# Fitting an antibody Fv to a DUF4177 domain-containing protein

The binder covered the N-terminal helix of a DUF4177 domain-containing protein from Actinomycetes, along with a neighboring histidine-bearing loop. This surface mixed hydrophobic, polar and charged side chains.

Target: MGIFKDAKANTASADAQKAAQAGQTVFVARFNYPATHHGLSGQIADWSVQIQAVESAGWRVEHFSVAADTKGRPEAYVMFRRH

Starting Fv: VH: EVQLQESGPSLVKPSQTLSLTCSVTGDSIKNGFSSWIRKFPGNKLEYMGYIYYDGKTYYHPSLKSRISITRDTSKNQHYLQLSSVTTEDTATYYCANNEGEYWGEGTLVTVSA VL: DIVLTQSPATLSVTPGDSVSLSCRASQSVSDDLHWYQQKSHESPRLLIKYASELLSGIPSRFSGSGSGTDFTLSINSVETEDFGMYFCQQAHSNPITFGGGTKLEIK

Predicted structure:
Amino acid sequence: MGIFKDAKANTASADAQKAAQAGQTVFVARFNYPATHHGLSGQIADWSVQIQAVESAGWRVEHFSVAADTKGRPEAYVMFRRH
Amino acid sequence: EVQLQESGPSLVKPSQTLSLTCSVTGDSIKNGFSSWIRKFPGNKLEYMGYIYYDGKTYYHPSLKSRISITRDTSKNQHYLQLSSVTTEDTATYYCANNEGEYWGEGTLVTVSA
Amino acid sequence: DIVLTQSPATLSVTPGDSVSLSCRASQSVSDDLHWYQQKSHESPRLLIKYASELLSGIPSRFSGSGSGTDFTLSINSVETEDFGMYFCQQAHSNPITFGGGTKLEIK
Repeated sequence: MGIFKDAKANTASADAQKAAQAGQTVFVARFNYPATHHGLSGQIADWSVQIQAVESAGWRVEHFSVAADTKGRPEAYVMFRRH
Repeated sequence: EVQLQESGPSLVKPSQTLSLTCSVTGDSIKNGFSSWIRKFPGNKLEYMGYIYYDGKTYYHPSLKSRISITRDTSKNQHYLQLSSVTTEDTATYYCANNEGEYWGEGTLVTVSA
Repeated sequence: DIVLTQSPATLSVTPGDSVSLSCRASQSVSDDLHWYQQKSHESPRLLIKYASELLSGIPSRFSGSGSGTDFTLSINSVETEDFGMYFCQQAHSNPITFGGGTKLEIK
């Protein structure tokens, strides 16, 4: 059982569940670019795990946008709607 | 950009409580977990403990009776308290996030009479 | 506690050499093994997570391999900036523990 593996996903799930319990119909999350070597083509597993956690809590991605932070690293802004 | 910065005293007397603050910018300390690590003279690293996203804590068993990690999410800060210090607690103290993606600069704390 | 034993304790090399650093765990940690570099007067820098996942910004001459109990950090063609301490860390089970480190130094 990896102590680190679930931390971000658990946070994302808890936030999404709390938003649903509060009656929100839209949930927006920001995902920082992981400090891993993702400059190559392929899956950004860090983002996939967190997005899956939010969707499993009853949300669905509606919009996905990427912006650069102050050092030019990409970060994702994801808008979810109740599913 | 995520940044972490330790602050607190550099000199503490034996039997006192060491208190340190980690100030975080660029991400919420509620995202995953926040931790304290120290490096002893001689390059030995010890993972002291962490505070998880829901506020629950884990402490190294050797420190459990003396350590407290807390946070203030409105200030985006987390805190280390280590009571009853001895000279063996002299170390450089670091705060870090999650998997260790970002670390503070570290602060040397000397315990001396 | 899971004990991580790093070997060798010191590795003296000339820039351009290729090296391998060993980390052995006292029990299986699966792939929950991470590698850090720490140069003098700097904070630890995460190089590799989950045994083989290279972090962004880390030169491709660094690579990691292994699972279970035996792990290796490899540096292909050491550069002068690579000298310093290297630590492995397991995060499979609490308490999270570090290895004793390998010092990579210029011959």

All structures and outcomes were computed, and none was checked by experiment. Numbering is sequential along each chain. Binder residues carry a VH or VL label, and all others belong to the target.

## The rim of the interface

Trial 1 made VL Ser52→Asn in CDR-L2, where the serine had no stable target contact. The substitution was predicted to be harmless but no help, and was dropped. Asparagine found no partner either, which probably explained the tie.

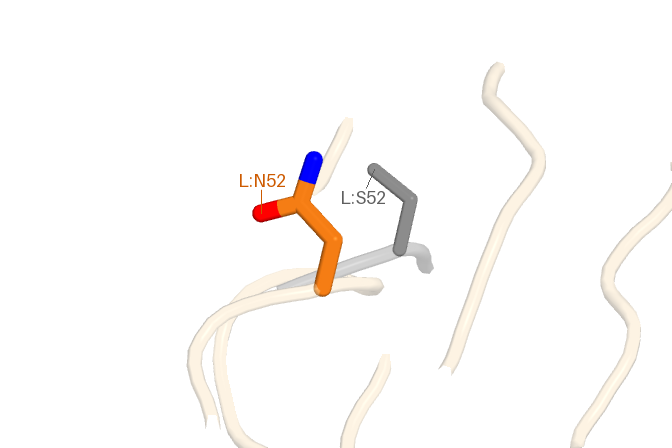
VL Ser52→Asn, with the old side chain gray and the new one orange; target residues, blue in other close-ups, were too distant to draw. These views use one predicted model apiece and draw its polar contacts as dashes; the description keeps to bonds found in a majority of the models.

Trial 2 made VH Asp54→Arg/Gly55→Asp at two CDR-H2 positions lacking steady contacts. The pair was predicted to strengthen binding and was kept. The arginine formed a salt bridge with Asp15, despite nearby Lys18, while the new aspartate stayed unengaged. Elsewhere, VH Asp27 paired with Arg73, VH Tyr52 reached Lys8, and VL Asp32 hydrogen-bonded to the Gly2 backbone. The benefit may therefore have been spread across the interface.

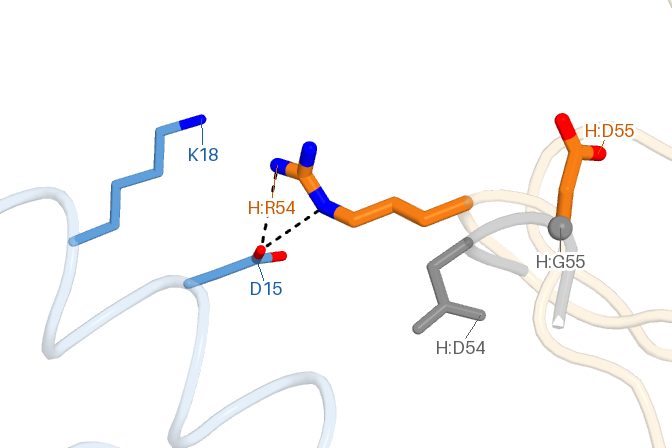
VH Asp54→Arg/Gly55→Asp near Asp15 and Lys18, with the old binder laid onto the new pose.

Trial 3, VH Asp27→Glu, lengthened the CDR-H1 acid that lay against Arg73 and paired with its charge. It scored above the best design so far and was adopted. Glutamate kept the salt bridge, perhaps at a more comfortable reach.

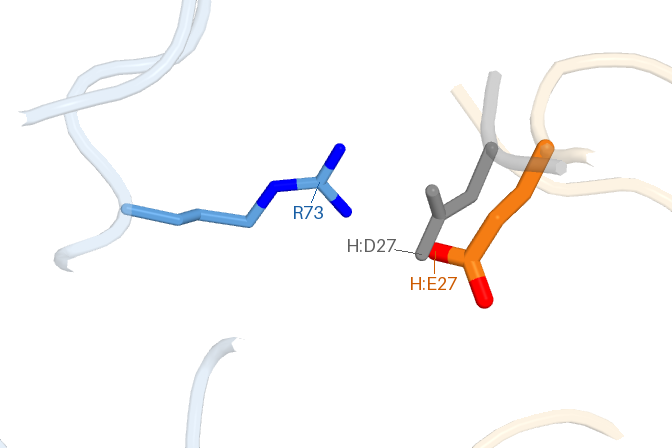
VH Asp27→Glu beside Arg73.

## Around Ile3 and Phe4

Trial 4 combined VH Asn98→Tyr/VL Leu55→Asn. The original asparagine had grazed Phe4, and the leucine had brushed Ala35, Thr36 and His37. The pair was expected to hurt badly and was discarded. The tyrosine only skimmed Lys8, VL Asn55 had no steady partner, and hydrogen bonds to the Pro34 and Ala35 backbone disappeared. A bulky ring in CDR-H3 may have shifted the fit, although neither substitution was tested alone.

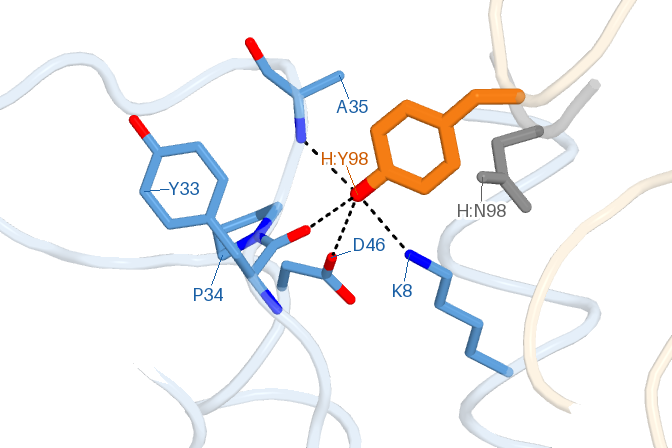
VH Asn98→Tyr among Lys8, Tyr33, Pro34, Ala35 and Asp46.

Trial 5 made VL Asp31→Phe/Ile96→Tyr. The aspartate had no lasting contact at this stage, whereas the isoleucine rested on Ile3 and Phe4. The variant scored far below the best design so far and was dropped. It could not be placed reliably on the target; one possibility was that tyrosine crowded a snug hydrophobic site.

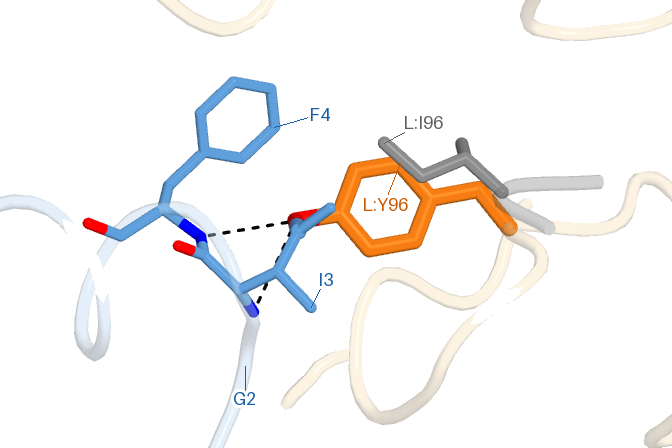
VL Ile96→Tyr beside Gly2, Ile3 and Phe4.

Trial 6 paired VH Lys56→Thr/VL Ala91→Ile. The lysine had lightly touched Thr11, while the alanine contacted Phe4 and shared a backbone hydrogen bond with Ile3. This was predicted to boost binding and was carried forward. Isoleucine preserved both interactions, threonine made no steady contact, and the bonds to the Pro34 and Ala35 backbone were lost. Fuller packing around Phe4 was a plausible explanation, but the threonine might also have contributed.

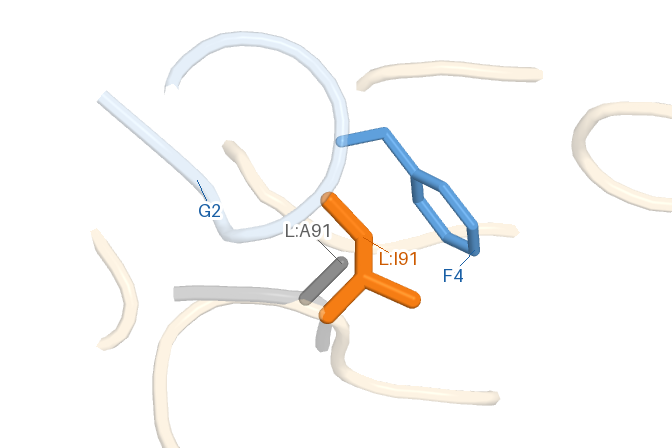
VL Ala91→Ile beside Gly2 and Phe4.

## Along the helix

Trial 7 made VH Tyr52→Asn/Glu99→Ser. The tyrosine had covered Ala7, Lys8 and Thr11. The glutamate had touched Phe4 and formed a salt bridge with Lys8, though it sat near the like-charged Asp46. The pair was predicted to weaken binding sharply and was rejected. No dependable pose emerged, and shortening both side chains probably removed too much support from the helix.

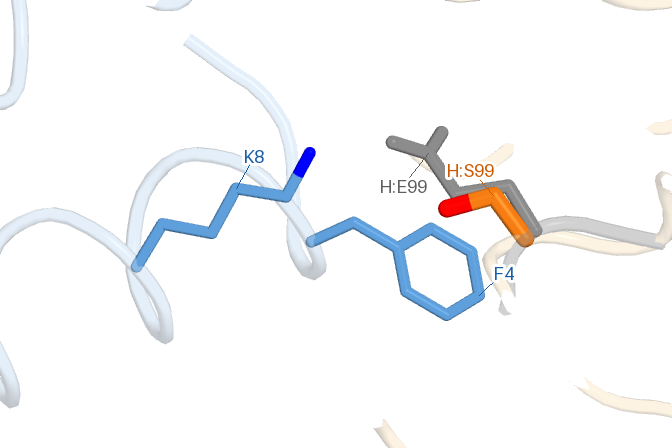
VH Glu99→Ser near Phe4 and Lys8, with the variant laid onto the earlier design's pose.

Trial 8, VH Tyr52→Asp/VL Ile91→Val, changed the same tyrosine and the isoleucine beside Phe4. It was predicted to be very harmful and was not kept. Valine retained the Ile3 and Phe4 contacts, but aspartate lost hold of the helix. The missing ring seemed the likelier cause, and new hydrogen bonds from VL Ser56 to Tyr33 and Ala35 did not compensate.

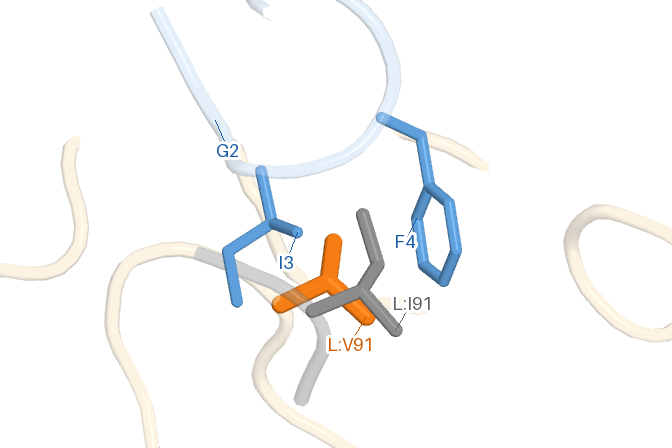
VL Ile91→Val beside Gly2, Ile3 and Phe4.

Trial 9 made VH Arg54→Lys/VL Tyr50→His, replacing the partner of Asp15 and a ring lying against Lys5. It was expected to hurt and was set aside. Lysine kept the salt bridge and histidine hydrogen-bonded to Lys5, but VH Glu99 lost its bridge to Lys8 and VL Asp32 let go of Gly2. The cost may have come from those indirect losses.

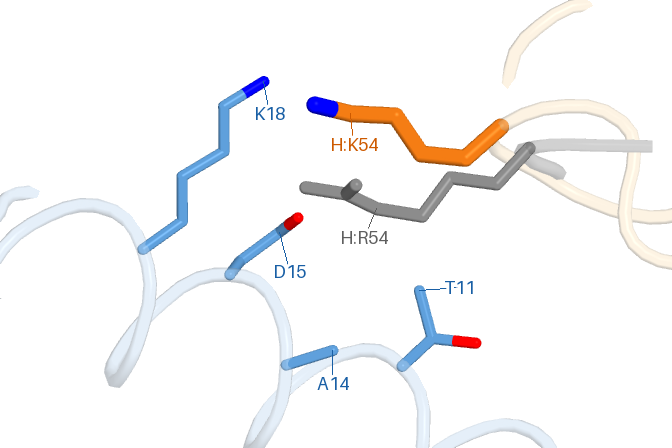
VH Arg54→Lys near Thr11, Ala14, Asp15 and Lys18.

## The VL edges

Trial 10 made VL Ser93→Leu at a CDR-L3 position just within reach of Ile3. It scored level with the best design so far, which stayed in place. Leucine also only grazed Ile3, so its extra hydrophobic surface apparently went unused.

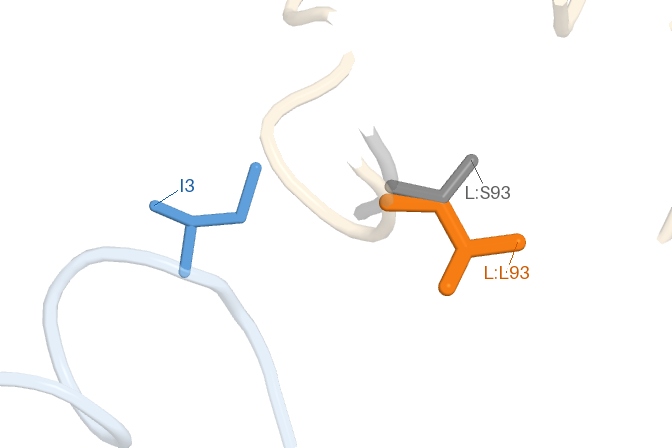
VL Ser93→Leu beside Ile3.

Trial 11, VL Leu55→Glu, replaced a leucine in marginal contact with Thr36. It was predicted to be helpful and was retained. Glutamate had no steady target contact itself, but three hydrogen bonds appeared: VH Asn98 to Tyr33, VL Lys49 to the Ala35 backbone, and VL Tyr50 to Lys5. VL Asp32 lost its contacts with Gly2. The effect looked indirect, perhaps arising from repositioned neighbors.

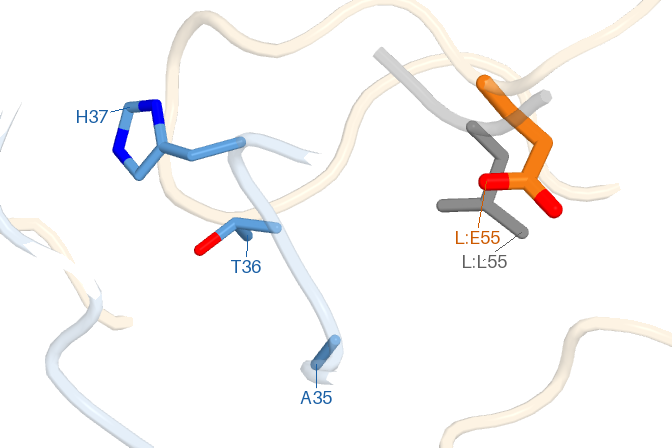
VL Leu55→Glu near Ala35, Thr36 and His37.

## CDR-H2, CDR-H1 and CDR-L2

Trial 12 made VH Tyr50→Arg/Tyr52→Asn. The first ring had leaned on Phe4, and the second on Ala7, Lys8 and Thr11. The variant scored far below the best design so far and was discarded. Its placement was too uncertain to assign contacts, but two polar replacements probably stripped away aromatic packing.

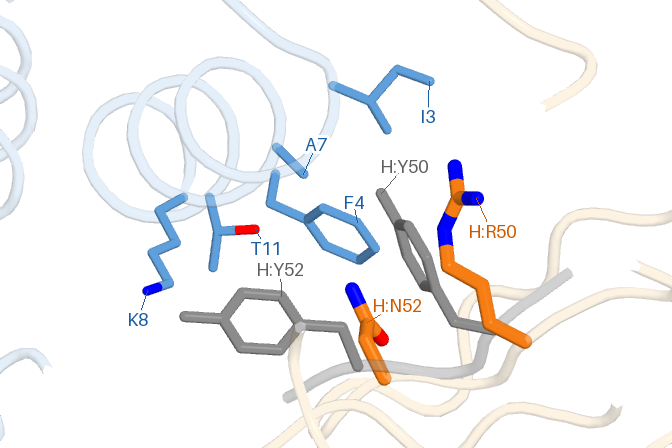
VH Tyr50→Arg/Tyr52→Asn with Ile3, Phe4, Ala7, Lys8 and Thr11.

Trial 13, VH Glu27→Asp/Arg54→Asp, restored two starting residues. The glutamate had formed salt bridges with Lys71 and Arg73, while the arginine touched Thr11 and paired with Asp15. The combination was predicted to strengthen binding and was adopted. VH Asp27 lay against Lys71 and kept the Arg73 bridge, and VH Asp54 touched and hydrogen-bonded to Thr11. Shorter side chains may have fitted this background better, and the Asp15 salt bridge appeared dispensable.

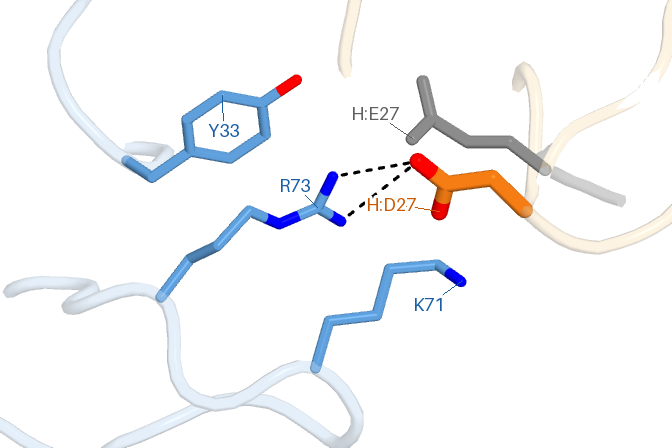
VH Glu27→Asp near Tyr33, Lys71 and Arg73.

Trial 14 made VH Tyr52→Phe, removing the hydroxyl from the ring that contacted Lys8 and Thr11. This was predicted to diminish binding greatly and was rejected. Phenylalanine touched Ala7 and Lys8 but no longer Thr11, and the hydrogen bonds to Tyr33 and Ala35 vanished. The hydroxyl may have helped position the helix, though it had no identified hydrogen bond to the target, and the contacts did not fully explain so large a drop.

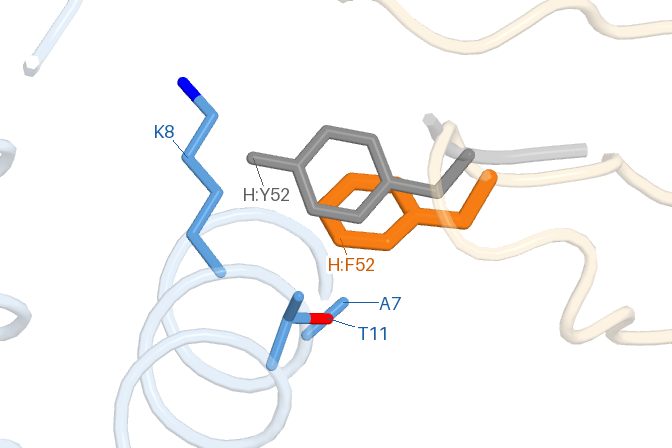
VH Tyr52→Phe beside Ala7, Lys8 and Thr11.

Trial 15 combined VH Asp54→Met/VL Tyr50→Gln. The aspartate had hydrogen-bonded to Thr11, and the tyrosine to Lys5 while resting on Thr36. The pair was expected to hurt severely and was dropped. Methionine spread over Thr11, Ala14 and Asp15, but glutamine scarcely reached Lys5, and the Tyr33 bond was lost. The added packing apparently could not replace what the old residues supplied.

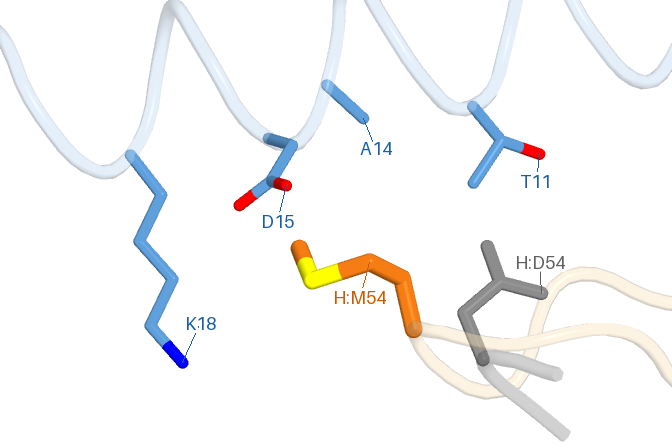
VH Asp54→Met near Thr11, Ala14, Asp15 and Lys18.

Trial 16 made VH Asn31→Lys/VL Tyr50→Leu, changing an asparagine that brushed Arg30 and Asn32 and the tyrosine spanning Lys5 and Thr36. It was predicted to weaken binding and was not kept. Lysine engaged Asn32 and formed a salt bridge with Asp69, but came close to Arg73. Leucine kept the Thr36 contact without the Lys5 hydrogen bond. Charge repulsion, the missing bond or both could have been responsible.

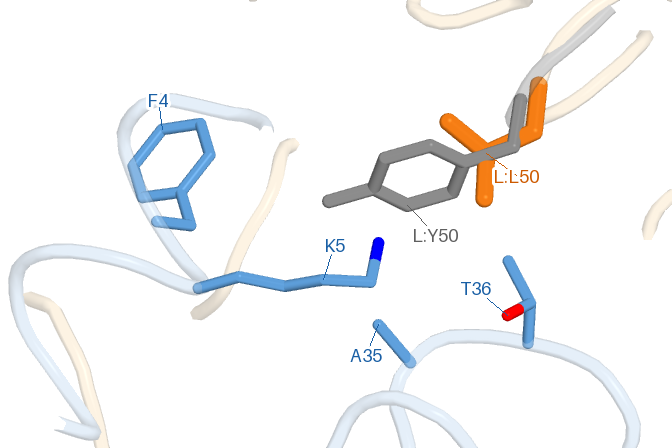
VL Tyr50→Leu among Phe4, Lys5, Ala35 and Thr36.

## The whole interface

The best design overall came from trial 13 and scored far above the start, with a confidently predicted interface. Its net substitutions were VH Gly55→Asp/Lys56→Thr and VL Leu55→Glu/Ala91→Ile.

Final Fv: VH: EVQLQESGPSLVKPSQTLSLTCSVTGDSIKNGFSSWIRKFPGNKLEYMGYIYYDDTTYYHPSLKSRISITRDTSKNQHYLQLSSVTTEDTATYYCANNEGEYWGEGTLVTVSA VL: DIVLTQSPATLSVTPGDSVSLSCRASQSVSDDLHWYQQKSHESPRLLIKYASELESGIPSRFSGSGSGTDFTLSINSVETEDFGMYFCQQIHSNPITFGGGTKLEIK

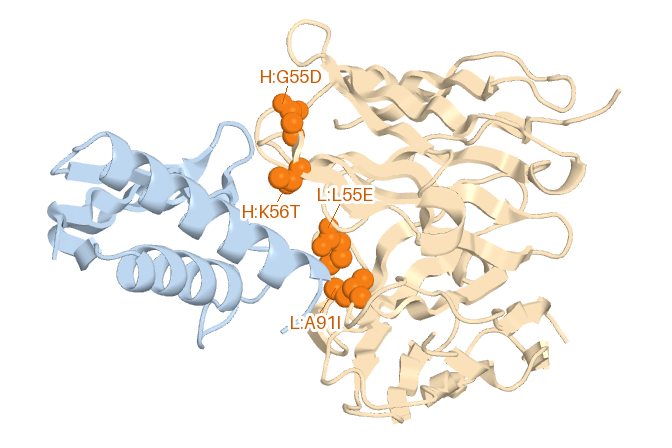
The final complex, with the target pale blue, the binder pale orange and side chains differing from the start as orange spheres.

The predictions favored a hydrophobic cradle for Ile3 and Phe4, built from VL Ile91, VL Ile96, VH Phe33 and VH Tyr50. Along the helix, they favored tyrosine at VH 52 and VL 50, with VH Glu99 facing Lys8 and VH Asp54 bonding to Thr11. An acid at VH 27 suited Lys71 and Arg73, and glutamate at VL 55 seemed to support hydrogen bonds to the target's loop indirectly.

Every variant replacing VH Tyr52 or VL Tyr50 scored below its parent, even when phenylalanine stood in for the former. Introducing tyrosine at VH 98 or VL 96 also looked worth avoiding, although that evidence came only from paired substitutions. Overall, the predictions favored preserving aromatic packing and the surrounding hydrogen bonds over simply adding salt bridges.